Side-chain swaps in a minibinder against a BrnT family toxin

The target was a bacterial BrnT family toxin: MSSDDEFNSEDLAKIEGFDWDEANIVKNREKHGVEPKESEEVFFNTPLIFLKDPKHSTGNERRFGVLGKTNTGRRLEIYFTVRNKRIRVIASWDMNRKSRIVYIAQEEQEKKQKRGEYT

The starting design was a 92-residue minibinder: MEDIRELMDQRRREFKDLIRSIRRNRNASEEEKERLERRFRRLFLRLMIEYLELLFLVDDDDEDGQRLYQRIQNIFQRYHRIFVRLLRRFMQ

Predicted structure:
């Protein structure tokens, strides 16, 4: 009953939610030092800022960008697509300076609203 | 358009039902909490994907579309914050 209570264990890469391609896993690890778990965490932490350029989707492939942070606070920029109702991470790397400035400003705004509690 | 507003209202109700279900189970054992956490994450990601697809339906070439686009994002951001807060209370 470990980690496969709702679906087959063979479908871990096809878990409703994320669809990991092995080449992207290796690329992100080797080029950016980002593990799949770190990228997944971003979607479950605040703030999460979607990048505003979703105009040109074709067929079943839509491309998105997002700024967010891992459970340890590592600030990542993630490019992904939605495929078969799953998020397929294409690339994930540490935010560049411009993105980090925008993201930190949003973090500070959220802290003022919450008066110092967690997100 | 009114169809988009109705879709947003439907998703809001579904999200509220999900939150209610999670709150009902907060006295569960540690193993049950882990199973609920995984189920909660899957359902939230499914809802997030639906909101992303709604964003693609919005034509943001003019000011009215840009305002609708921002409104949908603001609604999603509010629910995302609620969802994250609930998830963290289940974990600690």
């Amino acid at each position: 009953m470990s980690s496969d209570d709702e679906f087959n264990s063979e479908d871990l890469a096809k878990i409703e939610g994320f669809d990991w391609d092995e080449a992207n896993i290796v690329k992100n690890r080797e080029k950016h030092g980002v593990e799949p778990k770190e990228s997944e965490e971003v979607f479950f932490n605040t703030p999460l800022i979607f990048l505003k350029d979703p105009k040109h989707s074709t067929g079943n492939e839509r491309r998105f960008g997002v700024l967010g942070k891992t459970n340890t606070g590592r600030r990542l920029e993630i490019y992904f697509t939605v495929r078969n109702k799953r998020i397929r991470v294409i690339a994930s790397w540490d935010m560049n300076r411009k993105s980090r400035i925008v993201y930190i400003a949003q973090e500070e705004q959220e802290k003022k609203q919450k008066r110092g509690e967690y997100t | 358009m009114e169809d988009i507003r109705e879709l947003m209202d439907q998703r809001r109700r579904e999200f509220k039902d999900l939150i209610r279900s999670i709150r009902r189970n907060r006295n569960a054992s540690e193993e049950e909490k882990e199973r609920l956490e995984r189920r909660f994450r899957r359902l939230f990601l499914r809802l997030m994907i639906e909101y992303l697809e709604l964003l693609f339906l919005v034509d943001d070439d003019d000011e009215d579309g840009q305002r609708l686009y921002q409104r949908i994002q603001n609604i999603f951001q509010r629910y995302h914050r609620i969802f994250v807060r609930l998830l963290r209370r289940f974990m600690q």

All structures and binding effects described here were predicted by computation, and none was measured.

The first variant, L45F+M48P, was predicted to weaken binding greatly relative to the starting design, the initial reference. In the binder's second helix, L45 had rested on target G17, F18 and F44, and M48 on target F43 and F50. No reliable complex emerged. Proline disrupts helices and phenylalanine needs more room than leucine, so either could have contributed.

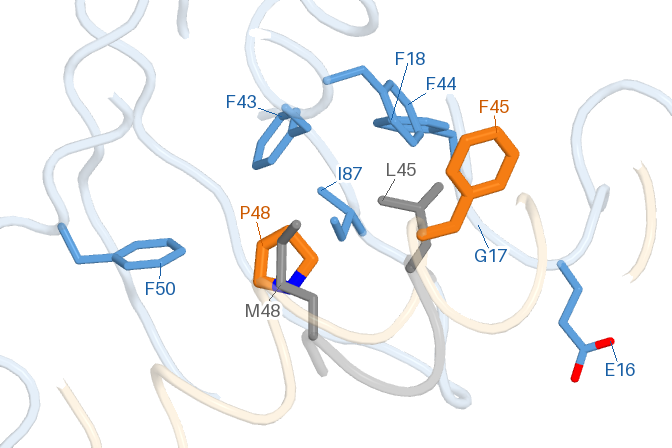
L45F+M48P overlaid on the earlier pose near target F18, F43, F44 and F50, with old side chains gray, new ones orange and target residues blue. The close-ups each come from a single predicted structure, whose polar contacts are dashed; the discussion ignores those that don't recur across predictions.

L45Y+R46K+F76Y+Q77E was also predicted to weaken binding sharply, and its placement was uncertain. Besides altering binder L45, it changed R46, which had formed a salt bridge with target E16. In the third helix, F76 had touched target F50, and Q77 had hydrogen-bonded to the backbone of target L48. New hydroxyls may have suited the nonpolar contacts poorly, but no swap was isolated.

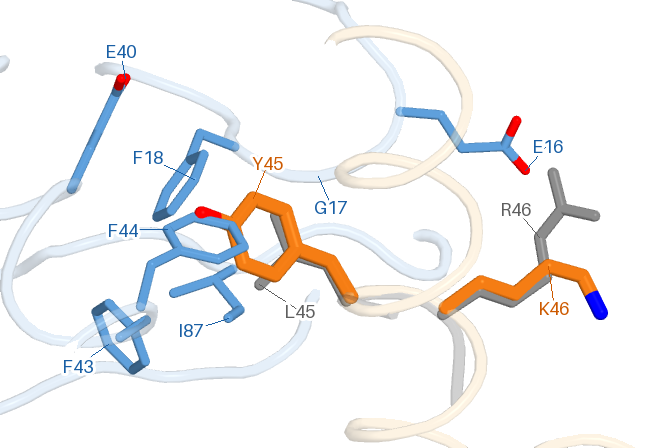
L45Y+R46K overlaid on the earlier pose near target E16, F18 and F44.

R39A+I49R was predicted to weaken binding. Binder position 39 had no stable contact in either form. Binder I49 had lain against target K85, R86 and I87, whereas arginine reached only V82, and the binder shifted, separating its L45 from target F18. A long cation probably fitted badly beside these basic and nonpolar residues.

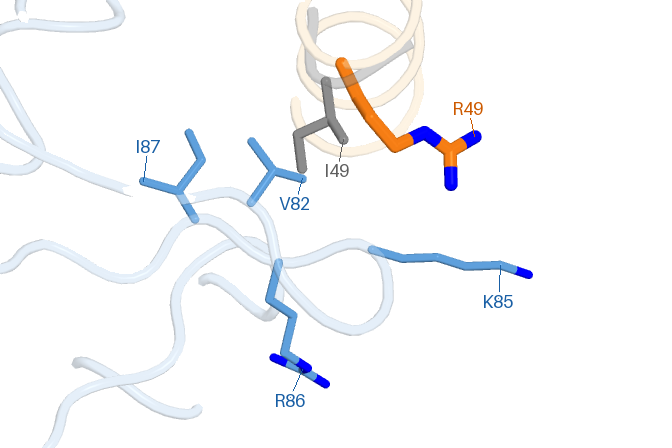
I49R beside target V82, K85, R86 and I87.

For R41G+F76Y, binding was predicted to weaken substantially. Binder R41 had leaned on target F44, and binder F76 on target F50, but the variant could not be placed reliably. Glycine removes a side chain and destabilizes helices, while tyrosine adds a polar group, and their effects could not be separated.

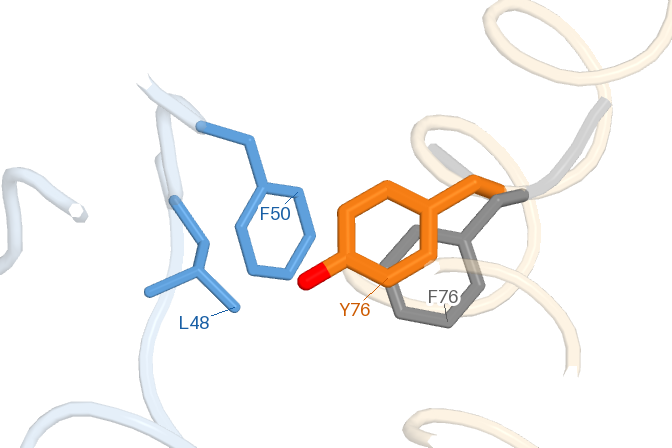
F76Y overlaid on the earlier pose beside target L48 and F50.

R41E+V58I+I82R+R89E was likewise predicted to weaken binding greatly, yielding no dependable complex. Of these binder residues, only R41 had consistently touched the target, at F44. Reversing its charge may have mattered, although the other swaps could have disturbed the binder's fold.

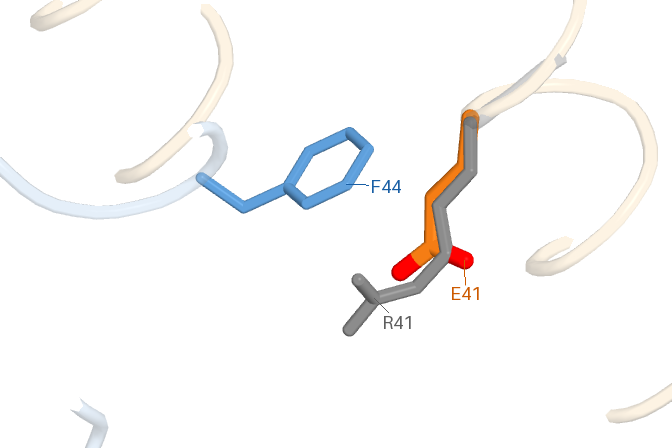
R41E overlaid on the earlier pose next to target F44.

R42W was predicted to strengthen binding and became the reference. In the second helix, arginine had contacted target I15 and formed a salt bridge with target E6. Tryptophan gave up that bridge and lay against target I15 and E16, while binder M48 gained contact with target I87. The broad ring apparently served this stretch better than the ion pair had.

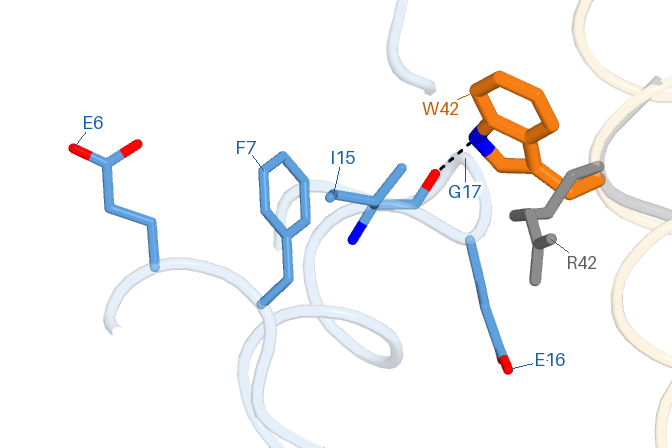
R42W with target E6, I15 and E16.

L45F, now on its own, was predicted to weaken binding. Leucine had fitted among target G17, F18, F43, F44 and I87. Phenylalanine kept these neighbors except F43, but the binder moved and its W42 left target E16. The site seemed to select for shape as well as hydrophobicity.

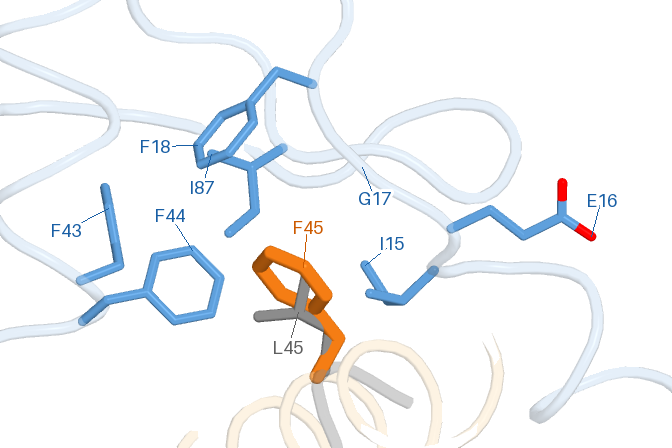
L45F among target G17, F18, F43, F44 and I87.

I49F was predicted to weaken binding too. In this reference, binder I49 touched target V82 and I87, and the ring extended that reach to K85 and R86. Binder V84 also met target N45, but W42 again lost target E16. The added bulk may have cost more elsewhere than it gained locally.

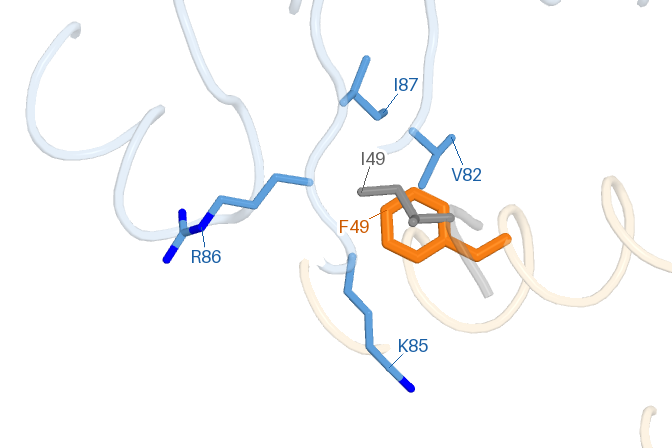
I49F against target V82, K85, R86 and I87.

H80K+F83Y, in the third helix, was predicted to weaken binding considerably. Lysine preserved the histidine's hydrogen bond to the target F43 backbone and its contacts with target T46 and L48, adding N45. Tyrosine, however, lost the phenylalanine's contact with target F44, as did neighboring binder V84. Uncovering that ring was a plausible cause, though the new charge could also have contributed.

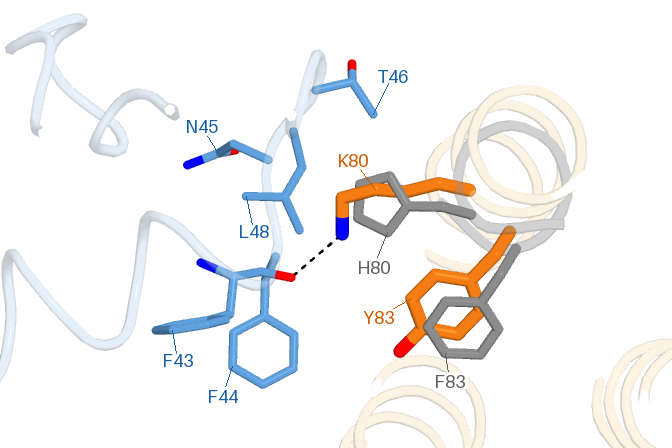
H80K+F83Y near target F43, F44, N45, T46 and L48.

With R38L+R41L+I49V+F76L, binding was predicted to weaken greatly, and no trustworthy arrangement was found. Binder R38 had only grazed target E16, while R41 had touched target F44, I49 target V82 and I87, and F76 target F50. The variant removed positive charge and shortened nonpolar side chains together, leaving the cause unresolved.

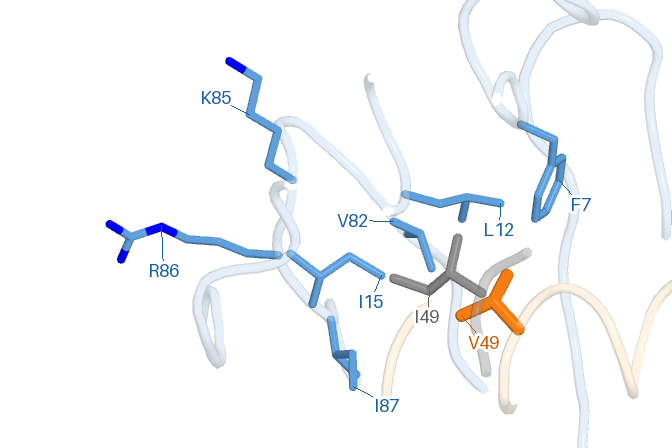
I49V with target V82, K85, R86 and I87.

L45Q was predicted to weaken binding severely, and the binder no longer had a well-defined position. Glutamine is close to leucine in size, but its amide needs hydrogen-bond partners, which target F18, F43, F44 and I87 could scarcely offer through their side chains. Polarity thus appeared more costly here than the extra bulk of phenylalanine.

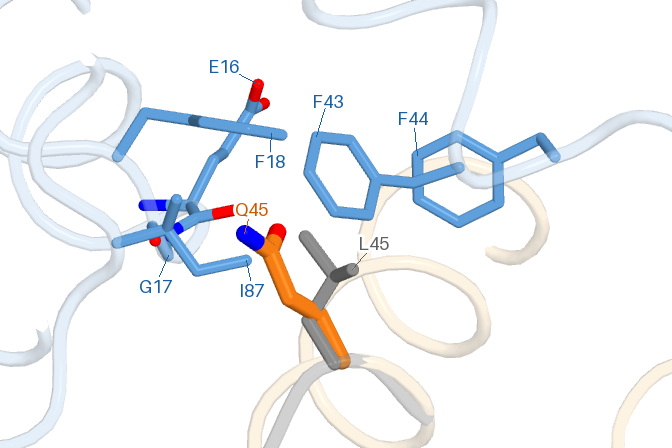
L45Q overlaid on the earlier pose among target F18, F43, F44 and I87.

R41K+L57Q was predicted to strengthen binding, and both swaps entered the reference. Lysine kept the arginine's positive charge and its contact with target F44. Binder position 57, also in the second helix, had no lasting target contact before or after. The contacts did not explain the gain.

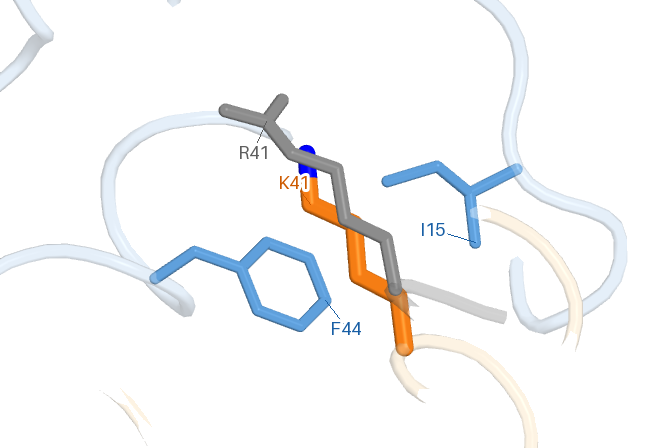
R41K near target I15 and F44.

K41M+L45W+M48R+H80D was predicted to weaken binding drastically and gave no reliable complex. All these binder positions had contacted target F43 or F44, with M48 also reaching target F50 and I87. A larger ring and new charges were probably difficult to accommodate on this aromatic surface.

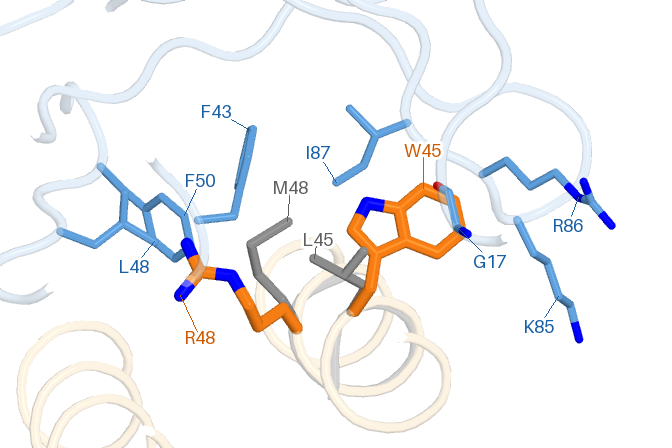
L45W+M48R overlaid on the earlier pose near target F43, F50 and I87.

For L55E+Y69L, the prediction was again that binding would weaken greatly. Binder L55 had rested on target F50, whereas glutamate merely brushed target F64. In the third helix, Y69 had lain along target K52 and hydrogen-bonded to its backbone, and leucine did neither. The binder shifted, making new contacts with target L12 and V82, but its L45 left target F43 and its V84 left target F44. Both original residues may have helped to seat the helices.

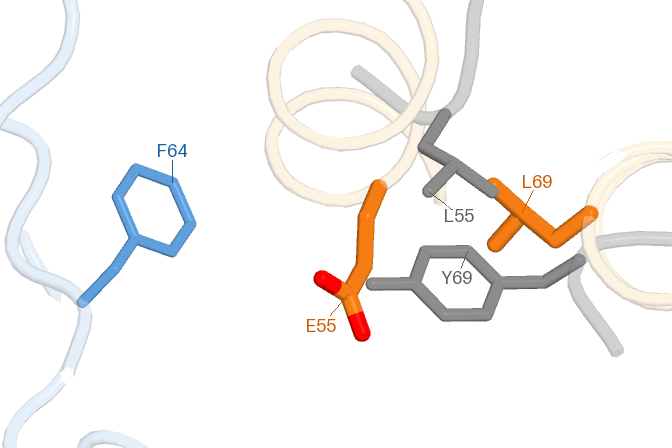
L55E+Y69L near target F64, with the old binder overlaid on the new pose.

L52R+L55F+F76Y+V84H was predicted to weaken binding markedly, leaving the complex uncertain. Binder L52, L55 and F76 had all touched target F50, with L52 also reaching F64 and F80, while binder V84 had touched target F44 and T46. Every replacement was larger, and arginine brought charge toward aromatic rings, so crowding and polarity were both possible causes.

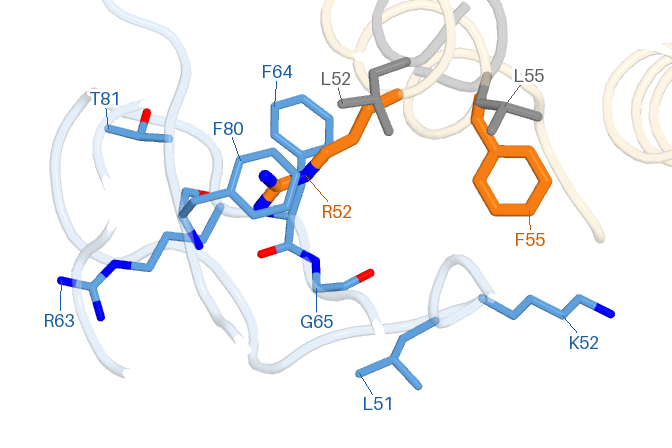
L52R+L55F overlaid on the earlier pose near target K52, F64 and F80.

I49V alone was predicted to leave binding about unchanged and was not retained. Valine kept the isoleucine's contacts with target V82 and K85 while losing R86 and I87. A smaller branched side chain apparently sufficed, suggesting that the earlier combination containing it had suffered mainly from its other swaps.

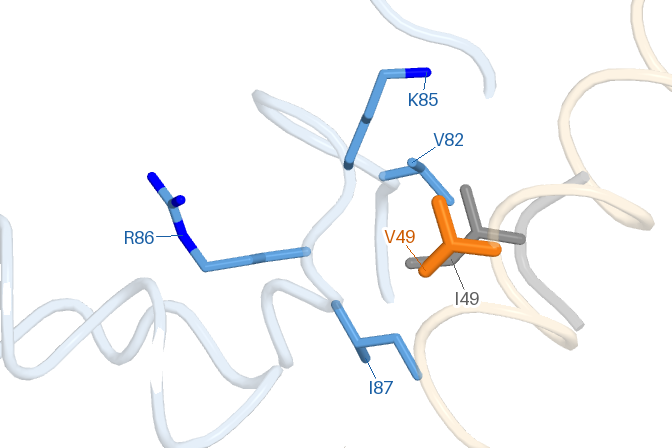
I49V beside target V82, K85, R86 and I87.

The reversion W42R was predicted to weaken binding. Tryptophan had lain against target E16, which arginine hardly reached despite its complementary charge, and binder L45 lost target F43. This supported the inference that a broad ring mattered more here than positive charge.

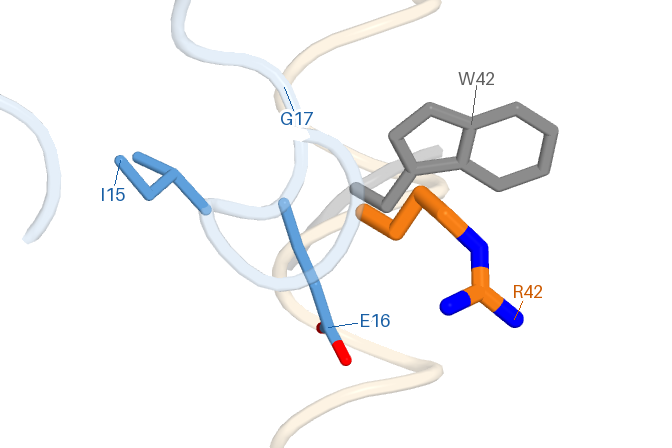
W42R near target I15, E16 and G17.

F15M+L52A+F56Q+Q66E was predicted to strengthen binding and was carried forward whole. Binder position 15, in the first helix, stayed clear of the target. Alanine at 52 kept target F50 and F64 but relinquished F80, which binder M48 now reached. Binder F56 had touched target R62, whereas glutamine lay on target F64 and hydrogen-bonded to the R63 backbone. In the third helix, Q66 had only skimmed target K52, while glutamate formed a salt bridge with it. Binder F44 and E53 also gained contacts, with target F44 and F64 respectively. Smaller side chains and new polar pairings may have improved the fit together.

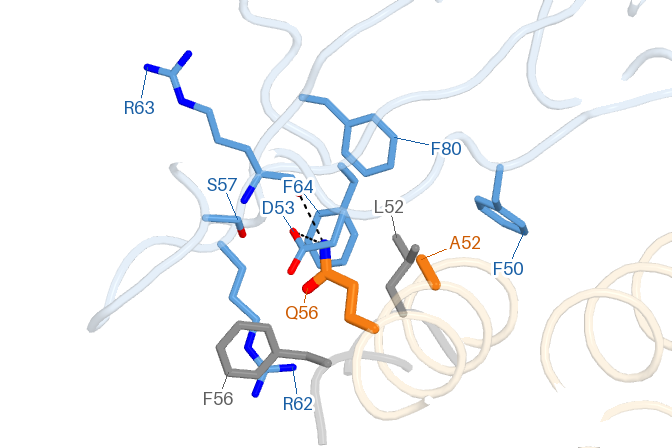
L52A+F56Q with target F50, R62, R63, F64 and F80.

E66Q was predicted to weaken binding greatly, so glutamate stayed. The neutral amide lost the salt bridge to target K52, while binder W42 parted from target E16 and binder M48 from target F80 and I87. Because only this swap was made, the charge appeared important in this background, although it need not have explained the whole preceding gain.

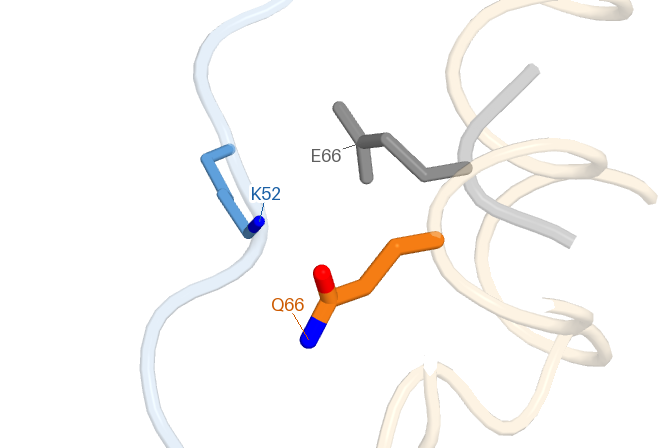
E66Q near target K52, with the old binder overlaid on the new pose.

The best design overall carried F15M+R41K+R42W+L52A+F56Q+L57Q+Q66E. These swaps together were predicted to strengthen binding greatly over the start, with a confidently modelled interface.

Its sequence was: MEDIRELMDQRRREMKDLIRSIRRNRNASEEEKERLERRFKWLFLRLMIEYAELLQQVDDDDEDGERLYQRIQNIFQRYHRIFVRLLRRFMQ

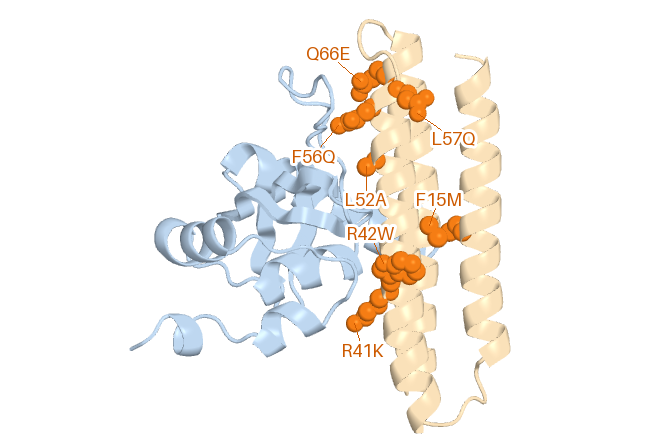
The final complex, with the target pale blue, the binder pale orange and side chains differing from the start shown as orange spheres.

Taken together, the predictions favored a nonpolar core from the binder's second and third helices against target F18, F43, F44, F50 and I87. Binder position 45 preferred leucine to phenylalanine and especially to glutamine, and position 49 suited isoleucine or valine better than phenylalanine. Binder M48, L55, F76, F83 and V84 completed this surface, and H80 bonded to the target backbone, although these were changed only in combinations.

Around that core, the clearest predicted preferences were tryptophan at binder position 42, against target E16, and glutamate at 66, opposite target K52. Binder K41 on target F44, a small A52 against target F50 and F64, and Q56 at the target R63 backbone were favored only as parts of groups, and Y69 was retained along target K52. The predictions argued against extra bulk, polar groups or charge in the core, against helix-breaking residues, and against losing the salt bridge to target K52.